Target, a bacterial Polymerase beta nucleotidyltransferase domain-containing protein (possibly one domain of it): MVKDKAIIINKIKKYIKALEKNITIHKVILYGSWASGKPDEFSDIDLAIFSPNFGKHRLKELQLLSKLSWEIDESIEAVPYSSDTLLTQNPKNFAYKIIKTGETIYDKAVKH

Starting binder, a nanobody of 112 residues: EVQLVESGGGLVQAGGSLRLSCVASGITISDRIIAWYRQPPGNERDWVATIYLLLTKYADSVKGRFTVSRDNAKNTLYLQMNSLEPEDTATYYCWDFEDDIWGQGTLVTVSS

Predicted starting complex, target first:
């Protein structure tokens, strides 16, 4: 059972750290029930991963993300997006909704 | 208080050039996905361009003529508009897409 959001955020950070060994990450956005504040014990951890390395080989991209979910936390459901999709201004594009309503966990633009 | 303030609008002849500025306060402009929009007289707002990090995307109607850039030291976003046409006549706005913050706009009039 997932106990609280802080534990989920730590798992996401571990996932991001492992993924960075393979790709450059521009932005990671948490969406779905964990972002909206109404998760239950069976809720997936829905992540949108925006990378300049995504967008050309979707099957290989999904395989990489799924492999890391199995290794770290199988409840992580990560979706690959090309970083160009961050620039979308079409409200019917699902990425637009994710950016507007999701919770940013990682952002390369922010200095730390 | 977060504010975006556009400036640099005015009257220009067709074929001319103009540079708009969007000065941010209360946020760091380089941390954000920022867009330029324009509203022609009597029409809805149309997307012009978006910038994030080193990534830019342009509407087809302005591609090759307009360039987005920024000066992080001045916390300012620019829109360089070249080869202006009467159809470019509009009030131009900058928009912090992530936090849904609009500037008040600057009017550009392109005369034939």

Residues are numbered sequentially along each chain as shown, so the nanobody numbers follow no antibody scheme. Every structure and every outcome described here was computed; nothing was measured at the bench.

The site on the target combines three surfaces. Helical residues Ser83, Leu86, Leu87, Tyr96, Ile99 and Lys100 supply much of the greasy area, strand residues His26, Lys27, Thr104 and Asp107 add polar and charged groups, and the loops contribute Thr88, Gln89, Lys108, Ala109 and Val110. In the starting model, all three CDRs of the nanobody touched this site, helped by framework residues Tyr37 and Trp47, which both sat against target Gln89. In CDR2, binder Tyr52 hydrogen-bonded to the backbone of target His26 and to Asp107, while Thr50 and Lys57 lay against target Leu87. Each step below changed one binder residue in the template, the best design up to that point.

## Step 1: serine 30 to valine

The first edit replaced serine 30 with valine. This CDR1 residue made only slight contact with target Ala109. The edit is predicted to destabilize the complex by a large margin, so the template stayed as it was. Val30 touched Ala109 no more than serine had, but nearby contacts disappeared: binder Tyr52 with Ala109, Leu53 with target Lys108, and the hydrogen bond from the Phe97 backbone to target Lys100. Probably a greasy, bulkier side chain at this edge gained nothing and disturbed its neighbors.

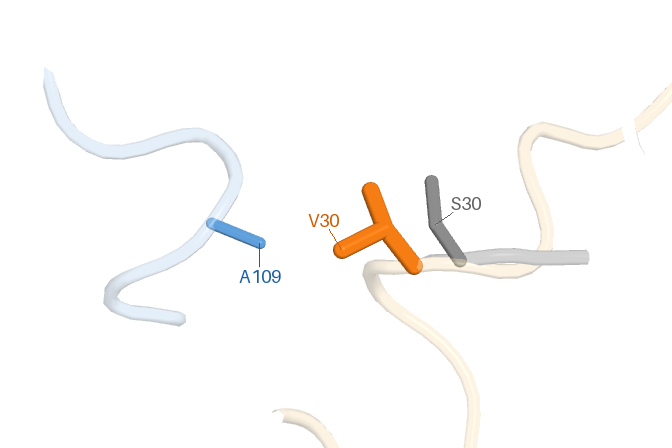
Serine 30 to valine near target Ala109, with the old side chain in gray, the new one in orange and the target's residues in blue. Throughout, dashed lines are the polar contacts of just the one model drawn; a bond that most other predictions lack is treated as absent in the text.

## Step 2: phenylalanine 97 to glycine

Next came phenylalanine 97 to glycine, in CDR3. The phenylalanine ring lay against target Tyr96, Ile99 and Lys100, and the residue's backbone hydrogen-bonded to Lys100. By the model, the edited binder is far less likely to bind, and the edit was dropped. The model offered no placement of Gly97 that could be trusted. The likely reason is simple: glycine has no side chain, so the aromatic surface that covered this greasy patch was gone.

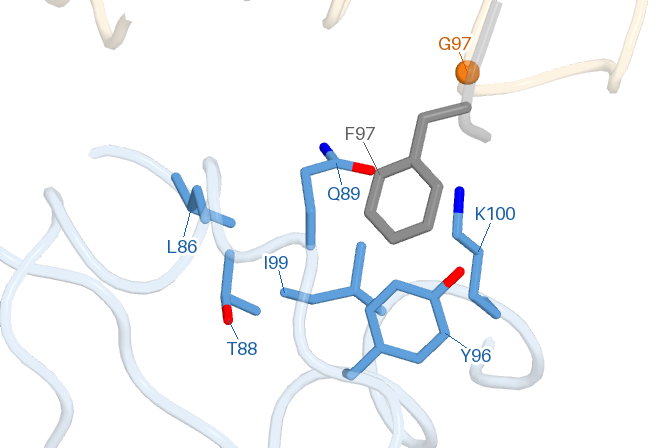
Phenylalanine 97 to glycine, with target Leu86, Thr88, Gln89, Tyr96, Ile99 and Lys100.

## Step 3: aspartate 31 to isoleucine

Aspartate 31 to isoleucine returned to CDR1, where the aspartate sat against target Val110. The modelled interaction got plainly weaker, and the template kept its aspartate. Ile31 touched Ala109 as well as Val110, yet binder Leu53 lost target Lys108 and the Phe97 backbone lost its hydrogen bond to Lys100. An added greasy contact evidently did not pay for itself, perhaps because isoleucine removed the polar group.

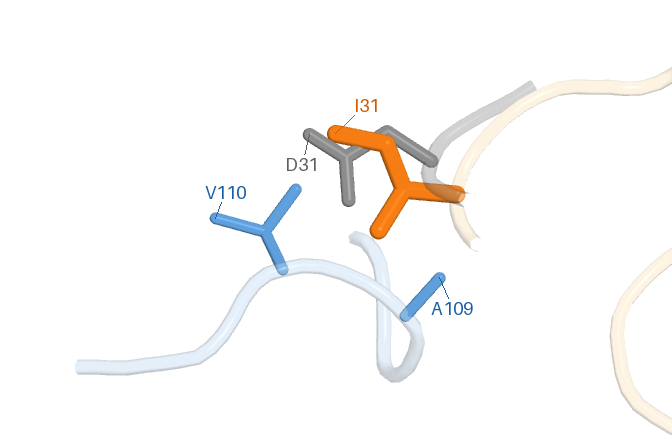
Aspartate 31 to isoleucine beside target Ala109 and Val110.

## Step 4: glutamate 98 to aspartate

Glutamate 98 to aspartate shortened an acidic side chain in CDR3. The glutamate formed a salt bridge with target Lys27, although it also lay close to target Asp107, which carries the same charge. Predicted affinity fell plainly, and the edit was set aside. Asp98 made only faint contact with Lys27, and two other interactions vanished: binder Tyr37 against Gln89, and the salt bridge between binder Asp100 and target Lys100. The charge was unchanged, so the shorter reach is the likely cause of the lost Lys27 pairing.

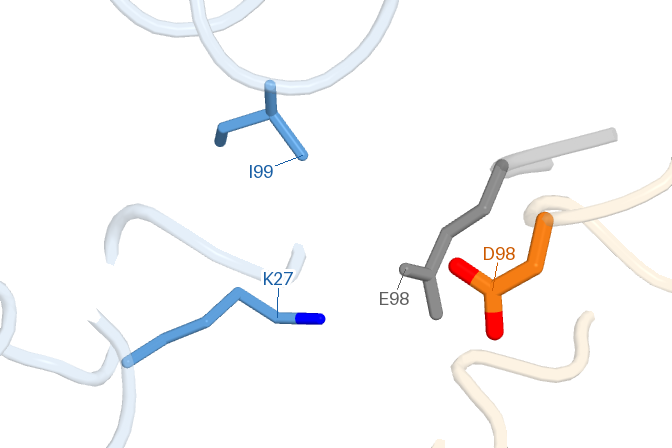
Glutamate 98 to aspartate, with target Lys27 and Ile99.

## Step 5: leucine 53 to glutamine

In CDR2, leucine 53 became glutamine. The leucine rested on target His26, Lys108 and Ala109. This edit is predicted to be severely damaging, and leucine remained in the template. No dependable position emerged for Gln53, so its contacts cannot be read. Glutamine is similar in length but polar, which suggests that this spot rewards a greasy side chain.

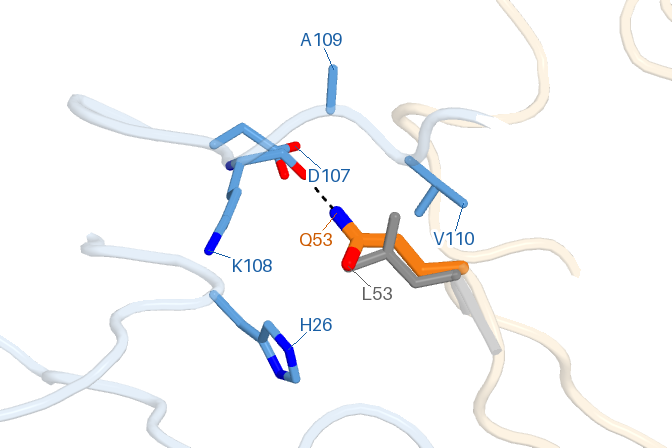
Leucine 53 to glutamine, with target His26, Asp107, Lys108, Ala109 and Val110.

## Step 6: aspartate 31 to threonine

Position 31 was edited again, this time aspartate 31 to threonine. As before, the aspartate lay against target Val110. The change is predicted to stabilize the complex, by a plain margin, and Thr31 was carried into the template. Threonine touched both Ala109 and Val110. Isoleucine had reached the same pair in step 3 and fared worse, so those contacts alone cannot be the explanation; threonine's small size and retained polarity may matter.

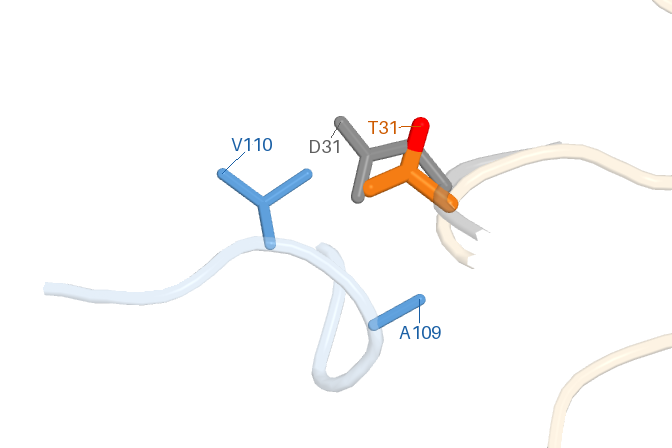
Aspartate 31 to threonine beside target Ala109 and Val110.

## Step 7: isoleucine 51 to phenylalanine

Isoleucine 51 to phenylalanine put an aromatic ring into CDR2 at a residue that only grazed target Leu87. The edited binder is less likely to bind, by the model, and the template did not change. Phe51 still only grazed Leu87. Neighboring Thr50 gained a hydrogen bond to the Leu87 backbone, but binder Tyr52 lost its contact with His26 and the Phe97 backbone lost its bond to target Lys100. The extra bulk may have shifted the loop without adding useful contact of its own.

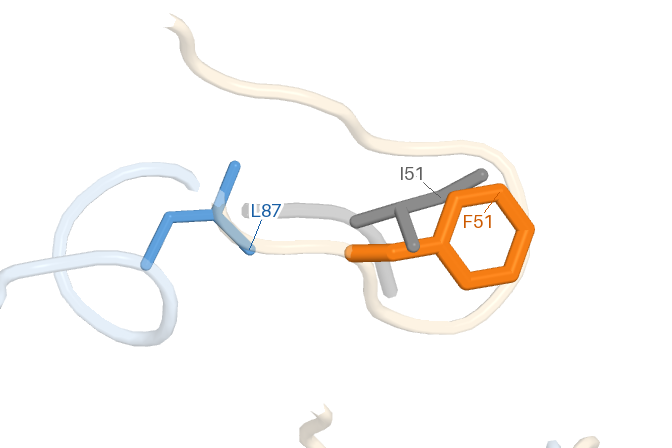
Isoleucine 51 to phenylalanine near target Leu87.

## Step 8: arginine 32 to lysine

Arginine 32 to lysine exchanged one positively charged CDR1 residue for another. The arginine had no lasting contact with the target. Predicted affinity rose plainly, and Lys32 joined Thr31 in the template. The lysine made no lasting contact either, and no neighboring contact changed. The contacts therefore do not explain the gain.

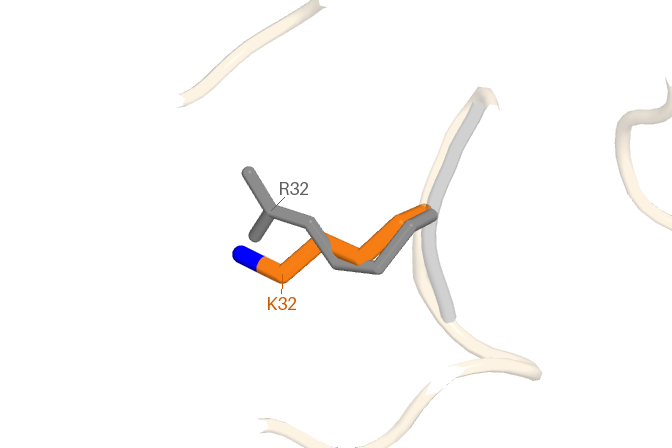
Arginine 32 to lysine, with no target residue close enough to be drawn.

## Step 9: glutamate 98 to aspartate

The edit from step 4, glutamate 98 to aspartate, was repeated in a template that now carried Thr31 and Lys32. The glutamate still paired with target Lys27 and still sat near Asp107. This time the edit is predicted to be tolerated, with essentially no change, and glutamate was kept. Asp98 again barely met Lys27, but the contacts of Tyr37 and Asp100 that had vanished in step 4 now held. That difference may be why the shorter acid cost less here.

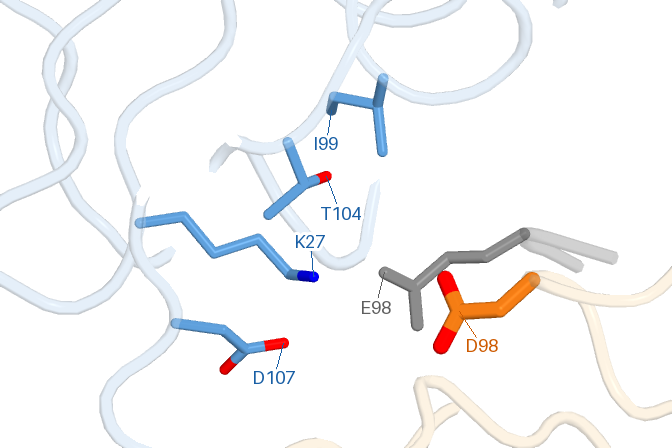
Glutamate 98 to aspartate, with target Lys27, Ile99, Thr104 and Asp107.

## Step 10: leucine 55 to tyrosine

Leucine 55 to tyrosine enlarged a CDR2 side chain that lay on target Ser83 and Leu87. The complex is predicted to be destabilized, plainly, and leucine stayed. Tyr55 kept both contacts and added His26 and Asp84. Meanwhile binder Tyr52 lost His26, Leu53 lost Lys108, and the Phe97 backbone lost its bond to target Lys100. The larger ring probably took space at the expense of its neighbors.

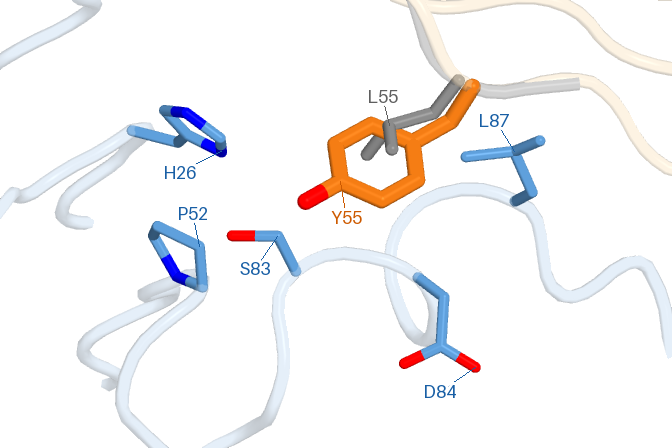
Leucine 55 to tyrosine, with target His26, Pro52, Ser83, Asp84 and Leu87.

## Step 11: isoleucine 34 to methionine

Isoleucine 34 to methionine swapped one greasy CDR1 residue for another, at a position with no lasting target contact. The model saw no real difference, and the template kept isoleucine. Met34 also stayed clear of the target. A neutral result fits such a conservative change away from the interface.

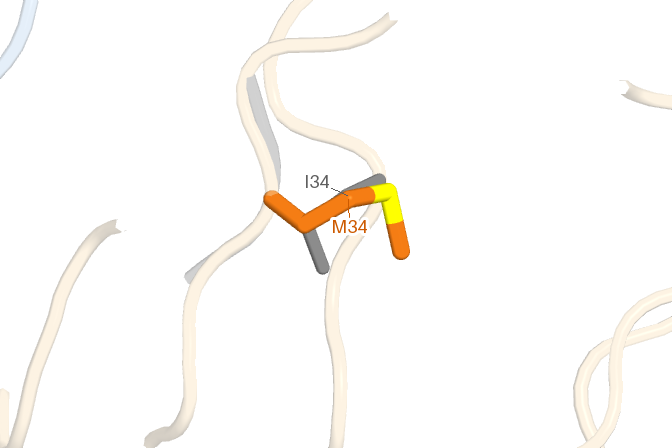
Isoleucine 34 to methionine, with no target residue close enough to be drawn.

## Step 12: aspartate 100 to asparagine

In CDR3, aspartate 100 to asparagine removed the negative charge that formed a salt bridge with target Lys100. The modelled interaction was about as strong as before, and the edit was not adopted. Asn100 held no lasting contact, and the hydrogen bond from the Phe97 backbone to Lys100 was lost too. The salt bridge seems to contribute little, perhaps because it sits at an exposed edge where water competes for the charges.

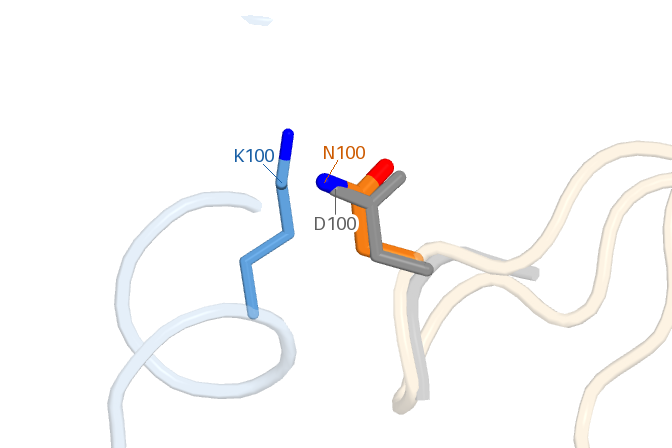
Aspartate 100 to asparagine near target Lys100.

## Step 13: leucine 54 to serine

Leucine 54 to serine replaced a greasy CDR2 residue with a small polar one. The leucine had no lasting contact with the target, unlike its neighbors Leu53 and Leu55. The edit is predicted to be tolerated, neither helping nor hurting, and leucine was retained. Ser54 made no lasting contact either, so there was little at the interface to lose.

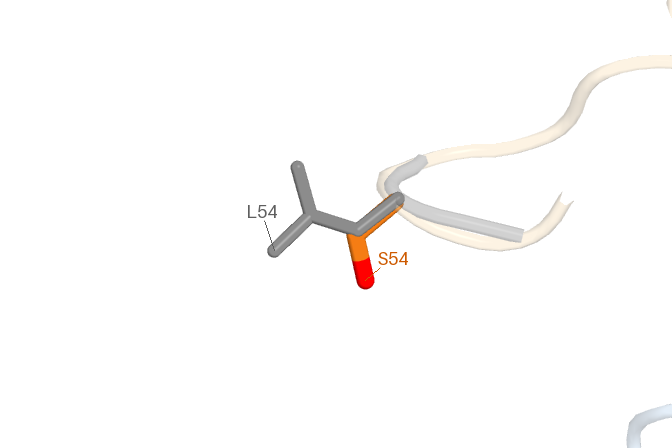
Leucine 54 to serine, with no target residue close enough to be drawn.

## Step 14: threonine 31 to aspartate

Threonine 31 to aspartate restored the starting residue while leaving Lys32 in place. Threonine lay against target Ala109 and Val110. Predicted affinity held roughly level, and threonine remained in the template. Asp31 kept Val110 but lost Ala109, and binder Tyr52 lost its contact with Lys27. So the advantage threonine showed in step 6 was not evident once Lys32 was present; the contacts do not say why.

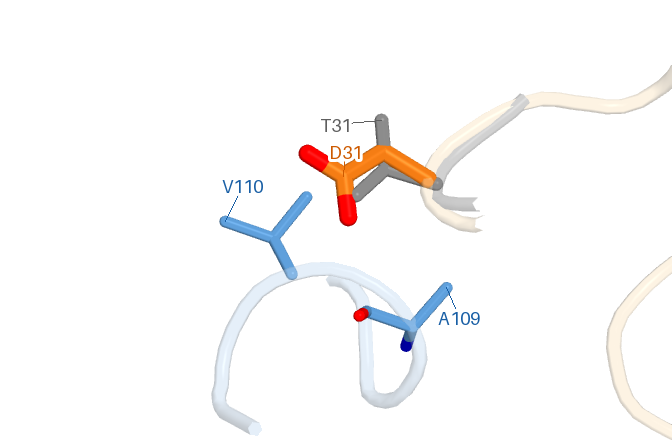
Threonine 31 to aspartate beside target Ala109 and Val110.

## Step 15: leucine 53 to phenylalanine

Leucine 53 to phenylalanine tested an aromatic ring on the patch formed by target His26, Lys108 and Ala109. The two versions were close to indistinguishable to the model, and leucine stayed. Phe53 kept all three contacts and added His112. Around it, binder Tyr52 gained Asp107 but lost His26, Thr31 lost Ala109, and Ile33 lost Lys27. Gains and losses may have offset each other, while the greasy character of the position was preserved.

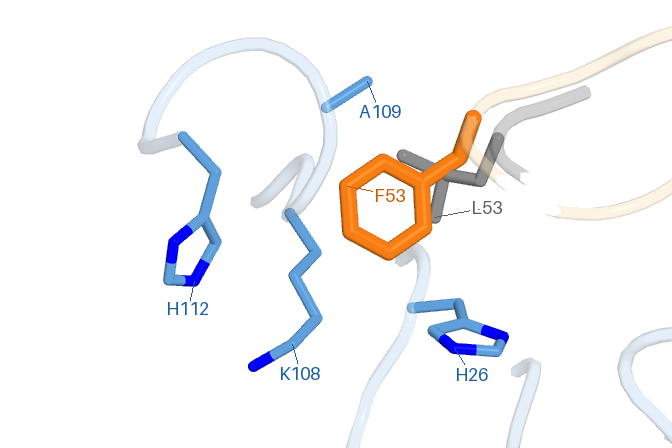
Leucine 53 to phenylalanine, with target His26, Lys108, Ala109 and His112.

## Step 16: aspartate 100 to glycine

Aspartate 100 to glycine went further than step 12, removing the whole side chain that paired with target Lys100. The outcome is predicted to be neutral, and aspartate was kept. Gly100 only brushed Lys100, and the Phe97 backbone bond disappeared again. Together with the asparagine result, this suggests that neither the charge nor the side chain at position 100 matters much.

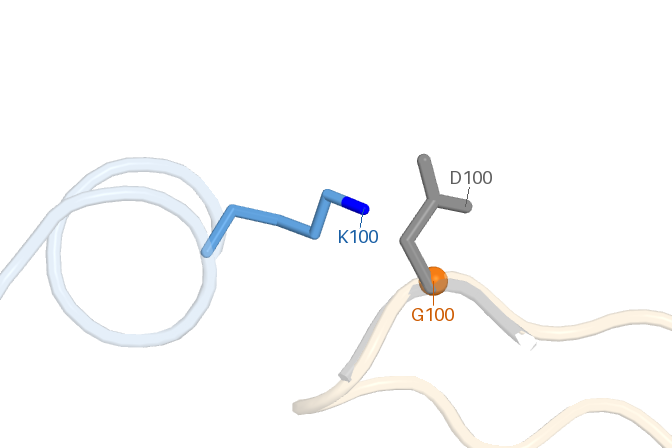
Aspartate 100 to glycine near target Lys100.

## Step 17: threonine 31 to serine

Threonine 31 to serine trimmed one methyl group from a residue touching target Ala109 and Val110. By the model, binding was as likely as before, and the template was unchanged. Ser31 kept both contacts, while binder Ile33 gained Ile99 and Tyr52 gained Asp107. Serine is small and polar like threonine, which fits the even result.

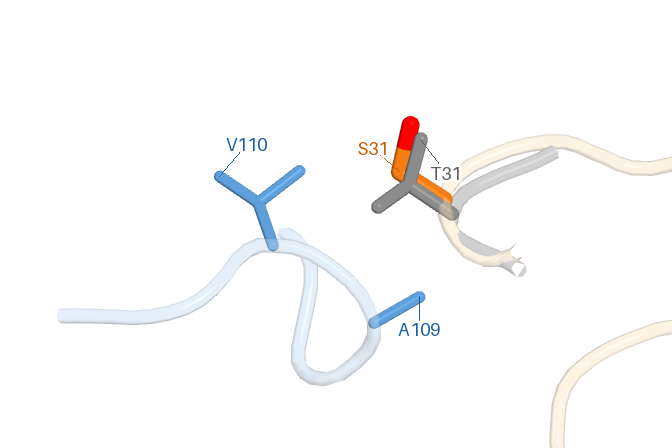
Threonine 31 to serine beside target Ala109 and Val110.

## Step 18: threonine 31 to valine

Threonine 31 to valine kept nearly the same size but gave up the hydroxyl group. The threonine's contacts were again Ala109 and Val110. The edit is predicted to be damaging, to a plain degree, and threonine held its place. Val31 touched the same two target residues, so the contacts show no loss. Missing polarity is the likelier reason, in keeping with the isoleucine result in step 3.

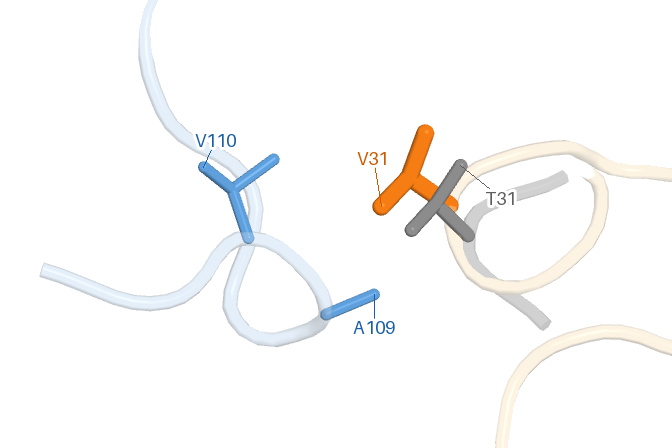
Threonine 31 to valine beside target Ala109 and Val110.

## Step 19: leucine 55 to asparagine

Leucine 55 to asparagine put a polar side chain where leucine lay on target Ser83 and Leu87. The modelled interaction weakened greatly, and the edit was rejected. Asn55 made only weak contact with His26, Ser83, Asp84 and Leu87. Binder Leu53 also lost Lys108, and the Phe97 backbone lost its bond to target Lys100. A polar group is probably a poor substitute for leucine against Leu87.

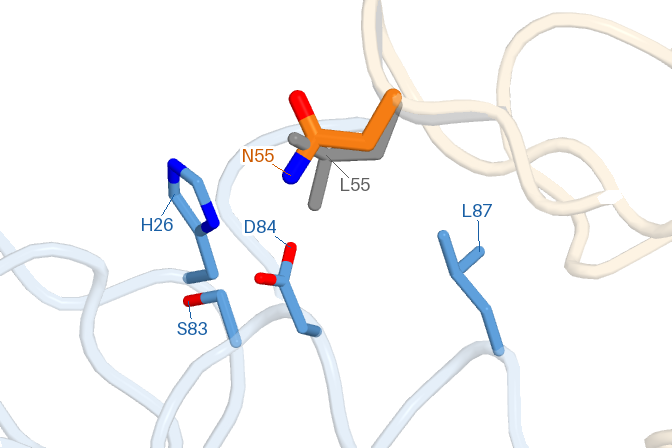
Leucine 55 to asparagine, with target His26, Ser83, Asp84 and Leu87.

## The final design

The best design was therefore the template standing since step 8, which differs from the start by threonine at 31 and lysine at 32. It is predicted to bind far better than the starting design, and its modelled interface is confident.

Final binder: EVQLVESGGGLVQAGGSLRLSCVASGITISTKIIAWYRQPPGNERDWVATIYLLLTKYADSVKGRFTVSRDNAKNTLYLQMNSLEPEDTATYYCWDFEDDIWGQGTLVTVSS

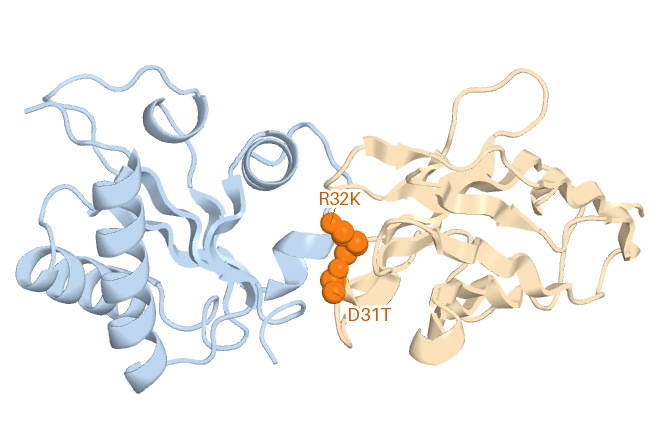
The whole final complex, with the target in pale blue, the binder in pale orange and the side chains that differ from the start as orange spheres.

## What this target wants from a binder

The predictions favor greasy side chains at three binder positions. Position 97 needs a substantial one, and phenylalanine serves well against target Tyr96, Ile99 and Lys100; glycine was severely damaging. Position 53 accepts leucine or phenylalanine over His26, Lys108 and Ala109, but not glutamine. Position 55 is stricter: leucine suits Ser83 and Leu87, while both the larger tyrosine and the polar asparagine did worse, asparagine badly so.

At position 31, beside Ala109 and Val110, small polar residues are favored. Threonine, serine and aspartate scored about alike once Lys32 was present, whereas valine and isoleucine were predicted to be damaging, though isoleucine was tried only in the original template. Valine at position 30 is also best avoided. Lysine at 32 is favored over arginine for reasons the contacts do not reveal.

Charge pairing looks less decisive. An acid at position 98 can face target Lys27, and glutamate is the safer choice, since aspartate was worse in one template and neutral in another. The salt bridge from binder Asp100 to target Lys100 appears dispensable. So does the hydrogen bond from the Phe97 backbone, which disappeared in several poor designs but also in two neutral ones. Positions 34 and 54 tolerated their single edits, while phenylalanine at 51 was unfavorable.

Tyr37, Trp47, Thr50, Tyr52 and Lys57 also line the modelled interface, but they were never edited, so their importance remains untested. The broader lesson is that more contacts did not reliably mean stronger predicted binding: tyrosine at 55 and isoleucine at 31 both touched more of the target and fared worse. The predictions favor keeping the greasy core, keeping position 31 small and polar, and avoiding bulk that displaces neighboring residues.